# Shaping a minibinder against CheW

A phenylalanine on a long loop marks one side of the binding site on the target, the purine-binding chemotaxis protein CheW from an unclassified Bacillus. Nearby lie hydrophobic strand residues and the end of a helix.

Target sequence: MNSLKYIVFRIGNQDFGVPVSFVISIEKVIDLSDFPQMPKYVKGLTTIRDAVVPVLDMSQILFNRTLETNEDGIIILIDINGSQVGMMVNEAKEILDVPESEVKEIDGLFSQNASYLIGVVRANDTLINLLNPIEMLQNIDGIDEIIEQSRQTVN

The starting binder, a helical protein of 77 residues: GYEEAFERLREALEAGDPDEIYEAIREFYEELIANADPEEVYEVAGEFAEESDEEGLSPRQQFQVESYFAQAYVELQ

Here is the predicted structure of the unmutated complex.
């Protein structure tokens, strides 16, 4: 039986999942550095295991509003084609093992603005929206410059 | 009812504050789910998703609406 694992996380009142294959680690937010003219969707830069990583506010990315957090936000560190990017979320909940047959694909998406919403899975009493993080980041104006700037920053 | 929540959503859209619009969309869908059966939720959510560009929603507001519609679609399956 083929199954995929997803890290489940919360933004606001909705649960989302990304394939664990993109995930490097889950970190606590500790030392964020500012840089000039950061877009609103960037929380800052942090150093994780000697790499400088941009940390993105996932509520800004998905909903254009600042993440409502207590002071202890969580970073899900992902690898996107060799670049490391941190996703700051309200809560990292669990790793869910999902049979491929249980993922409900969404036929006939209404617009290209939801192209990275690839399916929905039910986990008990909760529906989880599954995201393709590569397609999600491709929809963000300026993301390539932010990734390049973080690579140029000396730790 | 969800009709009152929809009226508040229309008011938020006219005001143009992204935070108020986010909350109004959330409240509308919560009321819709609480007060309608799954087939009605699917129909109402689908109509609003189809109209969201014409209603002036930004791309991220459209994502929020479409994420709720995807859940309504799955509930009906």
């Amino acid at each position: 039986m083929n199954s995929l694992k997803y890290i489940v996380f919360r933004i606001g009142n909705q649960d989302f999942g990304v394939p664990v294959s993109f995930v490097i680690s889950i970190e606590k937010v500790i030392d964020l550095s500012d840089f000039p003219q950061m877009p609103k969707y960037v929380k800052g830069l942090t150093t994780i295991r000697d790499a400088v990583v941009p940390v993105l506010d996932m509520s800004q990315i998905l909903f254009n509003r600042t993440l409502e957090t207590n002071e202890d936000g969580i970073i899900i560190l992902i690898d996107i084609n060799g670049s490391q990017v941190g996703m700051m979320v309200n809560e990292a909940k669990e790793i869910l093992d999902v049979p491929e047959s249980e993922v409900k694909e969404i036929d006939g998406l209404f617009s290209q603005n939801a192209s990275y919403l690839i399916g929905v899975v039910r986990a008990n009493d909760t529906l989880i929206n599954l995201l393709n993080p590569i397609e999600m980041l491709q929809n963000i104006d300026g993301i390539d410059e932010i990734i390049e700037q973080s690579r140029q920053t000396v730790n | 009812g969800y009709e009152e929540a929809f009226e508040r959503l229309r008011e938020a859209l006219e005001a143009g504050d992204p935070d108020e619009i986010y909350e109004a969309i959330r409240e509308f869908y919560e009321e819709l789910i609480a007060n309608a059966d799954p087939e009605e939720v699917y129909e109402v959510a689908g109509e609003f998703a189809e109209e969201s560009d014409e209603e002036g929603l930004s791309p991220r507001q459209q994502f929020q609406v479409e994420s709720y519609f995807a859940q309504a679609y799955v509930e009906l399956q």

Every structure and outcome here is computed rather than measured, with binding judged by how a model scores the interface. Each variant is built on the best design so far and compared with it. Residues belong to the binder unless marked as the target's.

## Y22L/Y73E

What happens when Y22, resting on target F63 and R65, becomes leucine, and Y73, grazing target E105, becomes glutamate? Predicted affinity decreases. No reliable pose emerges, so contacts cannot show which change is responsible.

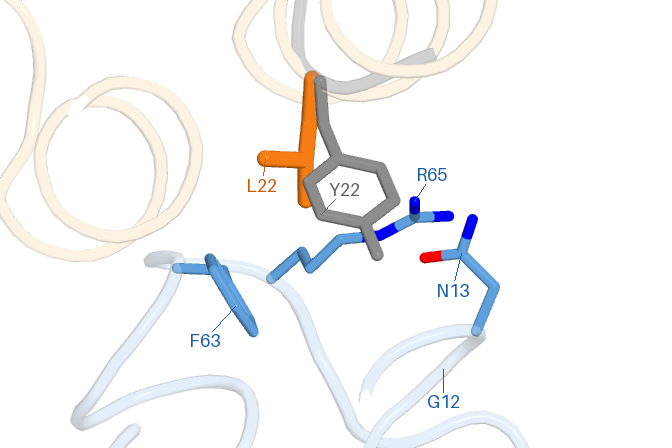
Y22L, laid onto the earlier design's pose, with the old side chain gray, the new one orange, and target G12, N13, F63 and R65 blue. Throughout, dashed lines are the polar contacts of just the one model drawn; the description keeps to bonds found in a majority of the models.

## A49G/Q62L/F69W

A49 and F69 lie against target F110, and Q62 hydrogen-bonds to target N113. How do glycine at 49, leucine at 62 and tryptophan at 69 fare? They bring a large predicted loss and an uncertain pose. A loosened helix, a missing hydrogen bond or crowding could each contribute.

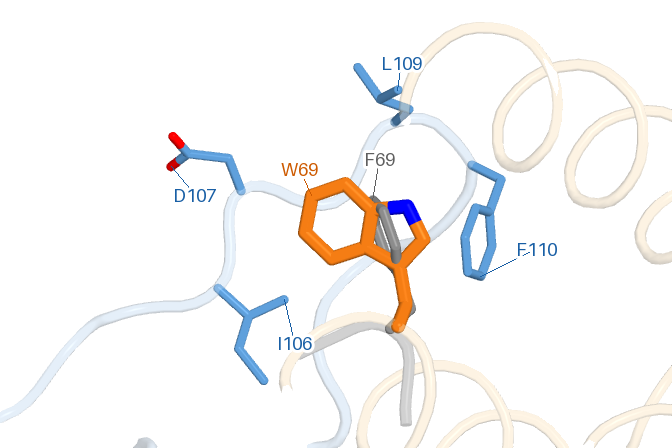
F69W beside target I106, D107, L109 and F110.

## E23Q/F69W

What if F69W, beside target F110, instead accompanies glutamine in place of E23, which forms a salt bridge with target R65? This is expected to be a far weaker binder, again without a dependable pose. The shared tryptophan may be too bulky, though it is never tested alone.

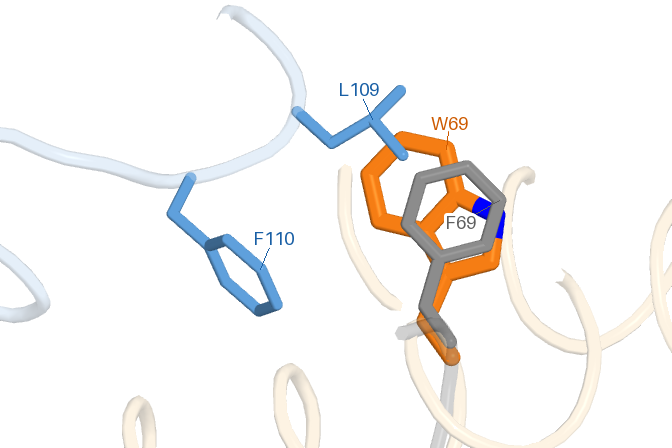
F69W with target L109 and F110.

## Y22Q/P59Q/R60Q

Y22 touches target F63 and R65, P59 meets target N113, and R60 hydrogen-bonds to target N64 and the backbone of target Q60. What does glutamine at all three do? Predicted affinity increases, and this becomes the best design so far.

The binder shifts. Q22 and Q59 make only faint contact, Q60 lies against target I61 and N64, and P18 and Y42 reach target N64 and G108, respectively. The new seating may explain the gain, but no single change can be credited.

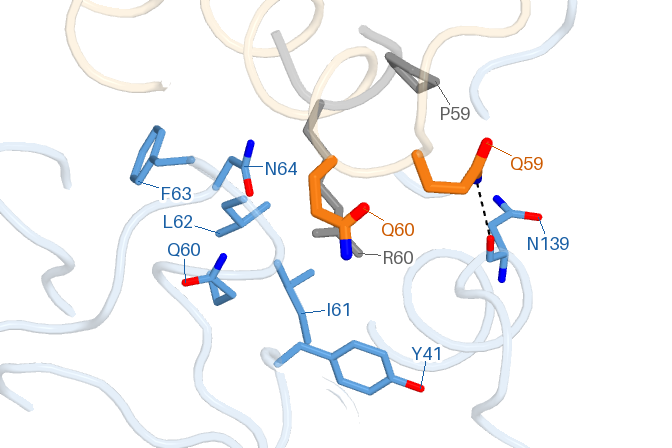
R60Q and P59Q near target Q60, I61, N64 and N139.

## Q62M/Q64Y

Q62 brushes target Y116, while Q64 hydrogen-bonds to the backbone of target L62 and F63. How do methionine and tyrosine compare? The pair is inferior by the score. M62 meets target Q112 and Y64 lies on target F63 and R65, but this packing may not repay the lost hydrogen bonds.

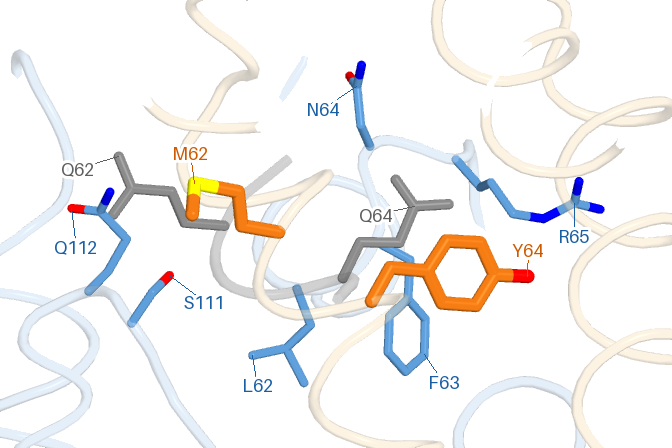
Q64Y and Q62M near target L62, F63, R65 and Q112.

## A70L

A70, on helix 4, touches target I106. What does a larger leucine do here? It is predicted to be harmless, with about the same result, and is not kept. L70 reaches target K104, E105, I106, G119 and V120, but Y42 loses target G108, perhaps offsetting the added packing.

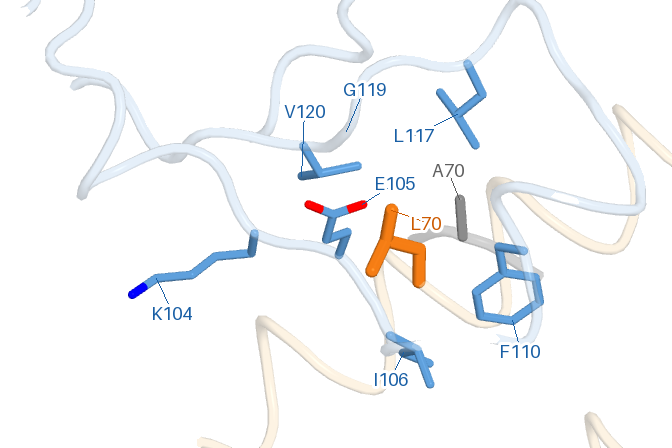
A70L among target K104, E105, I106, G119 and V120.

## D53E/Y73H

Loop residue D53 skims target Q112, and Y73 now rests on target L109. What follows from glutamate at 53 and histidine at 73? The result is a predicted loss. Neither holds a steady contact, and the smaller, more polar histidine may cover the target leucine poorly.

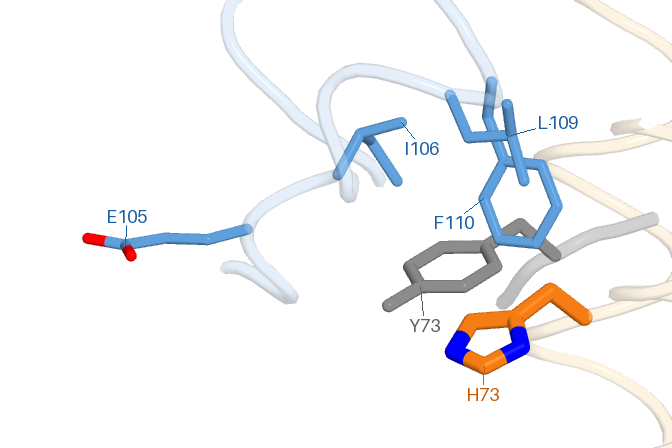
Y73H near target E105, I106, L109 and F110.

## F63L

Binder F63 nestles among target I61, L62, Y116, M136 and I140. Can leucine take its place? Predicted affinity decreases. L63 retains only target Y116 and M136, suggesting that this hydrophobic patch needs the breadth of the ring.

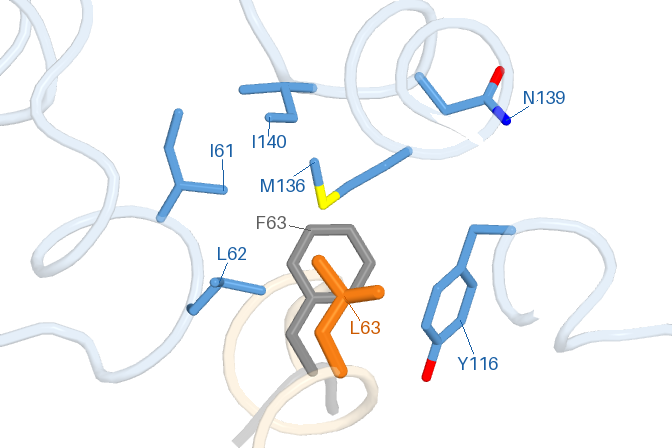
F63L among target I61, L62, Y116, M136 and I140.

## E75L

E75 forms a salt bridge with target R122. How does leucine fare there? The change is predicted to be harmful. L75 only grazes target R122 and L127, apparently giving up a charge pair for little packing.

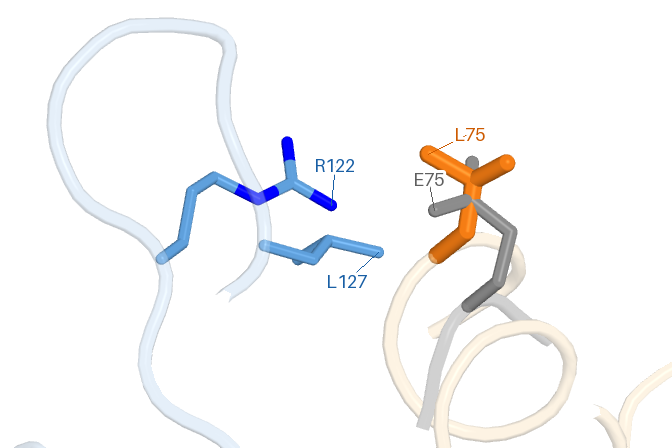
E75L beside target R122 and L127.

## F63Q/E66W

Binder F63 occupies its hydrophobic patch, while E66 touches target F110 and hydrogen-bonds to target Y116. What if they become glutamine and tryptophan? A weaker binder is expected. W66 spreads over target L109, F110, N113 and A114, but Q63 keeps only target Y116. Vacating the patch may outweigh the new loop contacts.

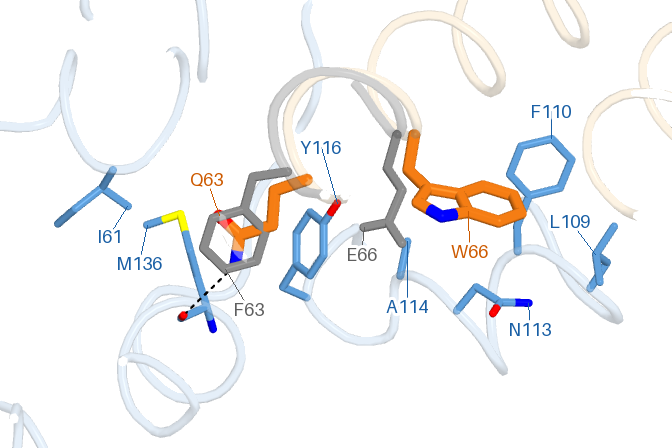
F63Q and E66W near target L109, F110, N113, A114 and Y116.

## D19E/F63Q

What if the same replacement of the packed F63 ring accompanies a lengthening of D19, the salt-bridge partner of target R65? This variant is inferior by the score. E19 scarcely contacts target R65, and Q63 again touches only target Y116, so either change could be costly.

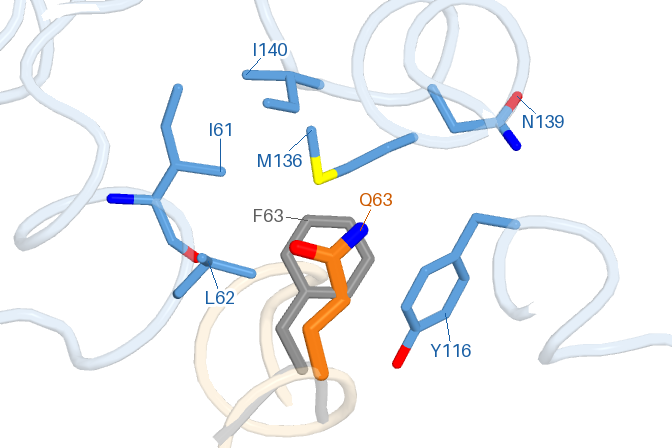
F63Q among target I61, L62, Y116, M136 and I140.

## E66D

E66 contacts target F110 and Y116. Does shortening it by one carbon matter? Predicted affinity decreases sharply, and the binder cannot be placed reliably. Since the charge is unchanged, shorter reach or aspartate's poorer fit in helices may be responsible.

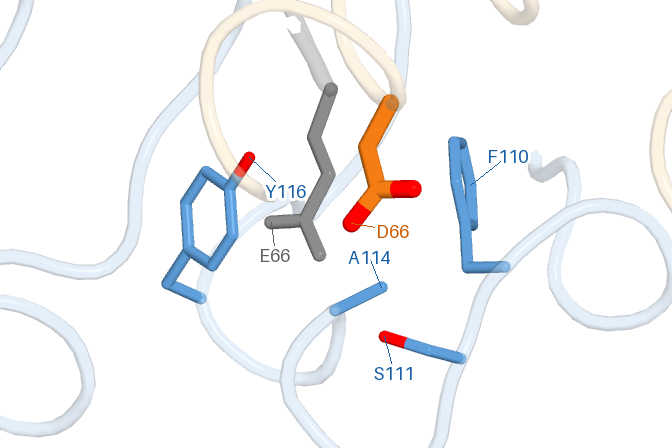
E66D near target F110, S111, A114 and Y116.

## V74L

V74 sits against target K104 and V120. What does leucine's extra carbon bring? It brings a large predicted loss. With no trustworthy pose, a tight fit against the target's strand is only a possible explanation.

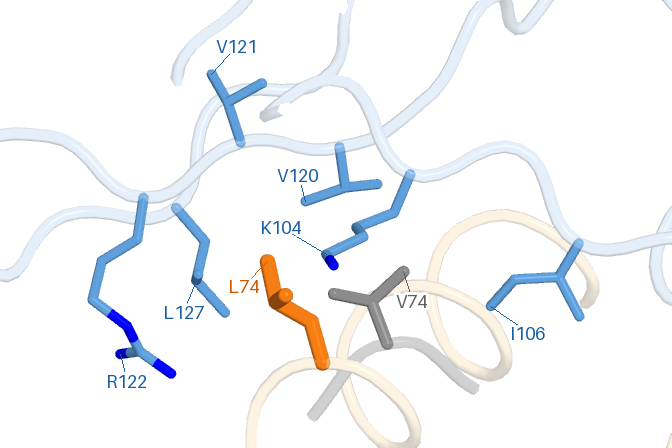
V74L near target K104, V120, R122 and L127.

## A49F/A70L

A49 touches target F110, and A70 touches target I106. What happens when they grow into phenylalanine and leucine together? The combination is predicted to be helpful, and both changes carry forward.

The pose moves: L70 spans target K104, E105, I106, G119 and V120, binder F63 regains target F16, and F49 merely brushes target L109. Because A70L alone makes little difference, F49 seems to matter, perhaps by reseating the binder together with L70. Its own contacts do not explain the gain.

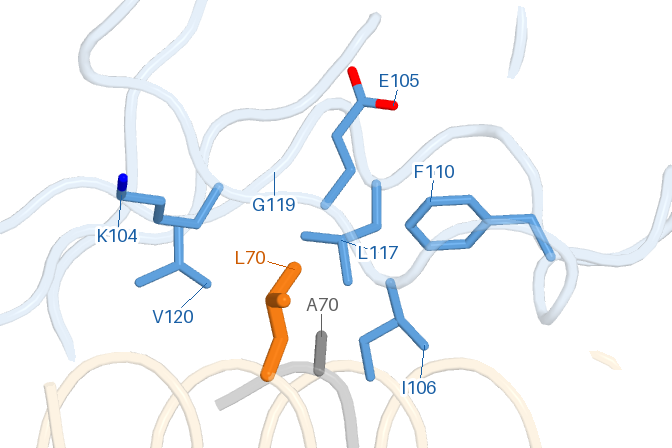
A70L with target K104, E105, I106, G119 and V120.

## E66K

In this pose, E66 only skims target I106, F110, A114 and L117. What does reversing its charge do? The variant is expected to be a stronger binder and becomes the best design so far.

K66 lies along target F110 and L117 and hydrogen-bonds to the backbone of target N113 and A114. Lysine probably suits this loop because its long chain packs while its amine donates to backbone carbonyls, which neither glutamate nor aspartate normally can.

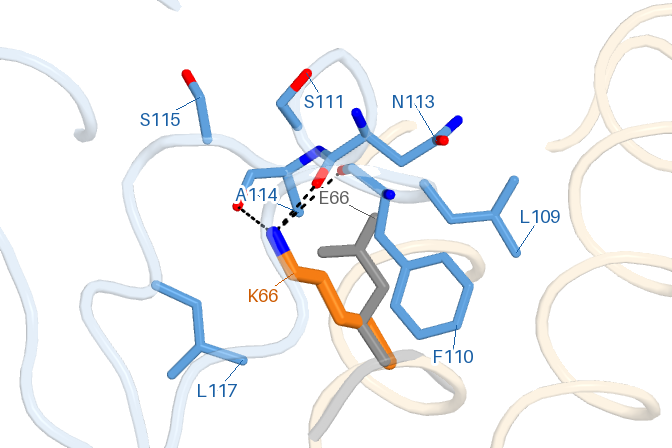
E66K beside target F110, N113, A114 and L117.

## A45F

A45, on helix 3, lightly contacts target F110. How does phenylalanine fare? It is predicted to be harmful. F45 rests on target I106 and F110, while Y42 loses target I106, so the two binder rings may compete for one surface.

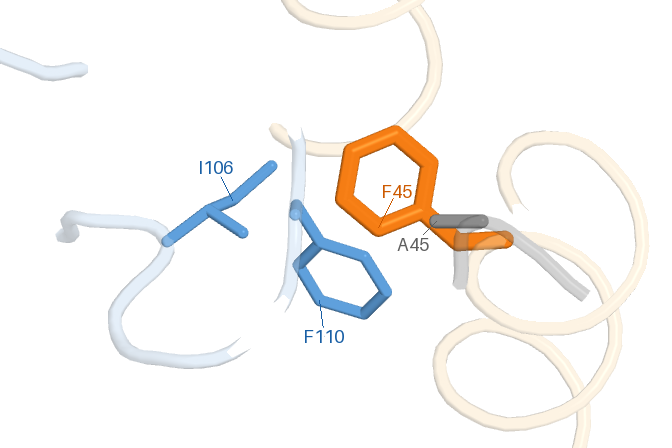
A45F beside target I106 and F110.

## Y42R/Y68L

Y42 leans on target I106, and Y68 hydrogen-bonds to target Q14. What follows from arginine at 42 and leucine at 68? The outcome is a predicted gain, and both changes are kept.

R42 still touches target I106 and adds a hydrogen bond to the backbone of target D107, while L68 has no lasting contact. K66 also bonds to the backbone of target L117, and F69 meets target F110. A closer hold on the loop is a plausible reason, though neither change is isolated.

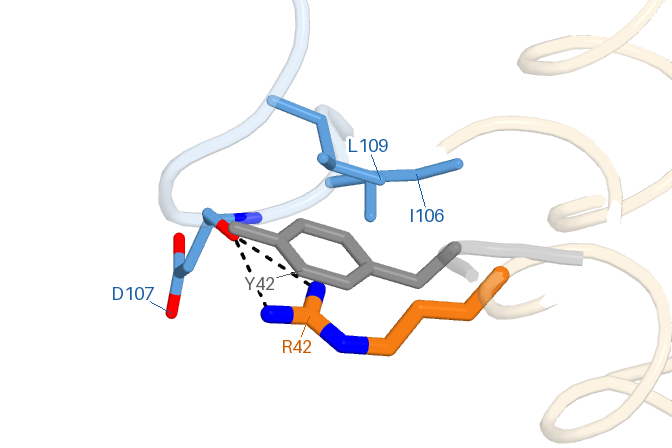
Y42R near target I106, D107 and L109.

## Y22Q/Y42R/A49F/P59Q/R60Q/E66K/Y68L/A70L

The overall best design carries these changes. It is far superior to the start by the score, and its interface is modelled with confidence.

Final sequence: GYEEAFERLREALEAGDPDEIQEAIREFYEELIANADPEEVREVAGEFFEESDEEGLSQQQQFQVKSLFLQAYVELQ

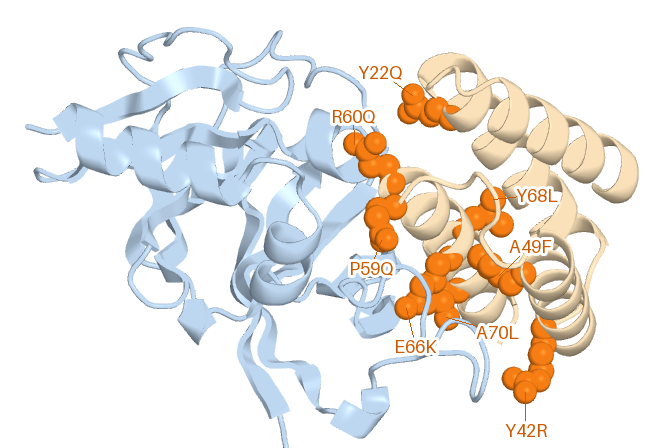
The whole final complex, with the target pale blue, the binder pale orange, and side chains that differ from the start as orange spheres.

## What this target wants from a binder

The predictions favor an interface carried by helix 4. An aromatic F63 covers target F16, L62, F63, Y116, L117 and L131. Leucine at 70, paired with F49, lies over target I106 and V120, a compact V74 sits beside it, and an acidic E75 pairs with target R122.

Along the target's F110 loop, they favor long hydrogen-bond donors that reach the backbone: K66 and, less certainly, R42. Across the site, the preferred design keeps polar D19, Q22, Q60 and Q64 around the target stretch from Q60 to R65.

They disfavor leucine or glutamine at 63, aspartate at 66, leucine at 74 or 75, phenylalanine at 45 and probably tryptophan at 69. Added packing alone does not ensure a predicted gain, since it can displace contacts the binder already makes.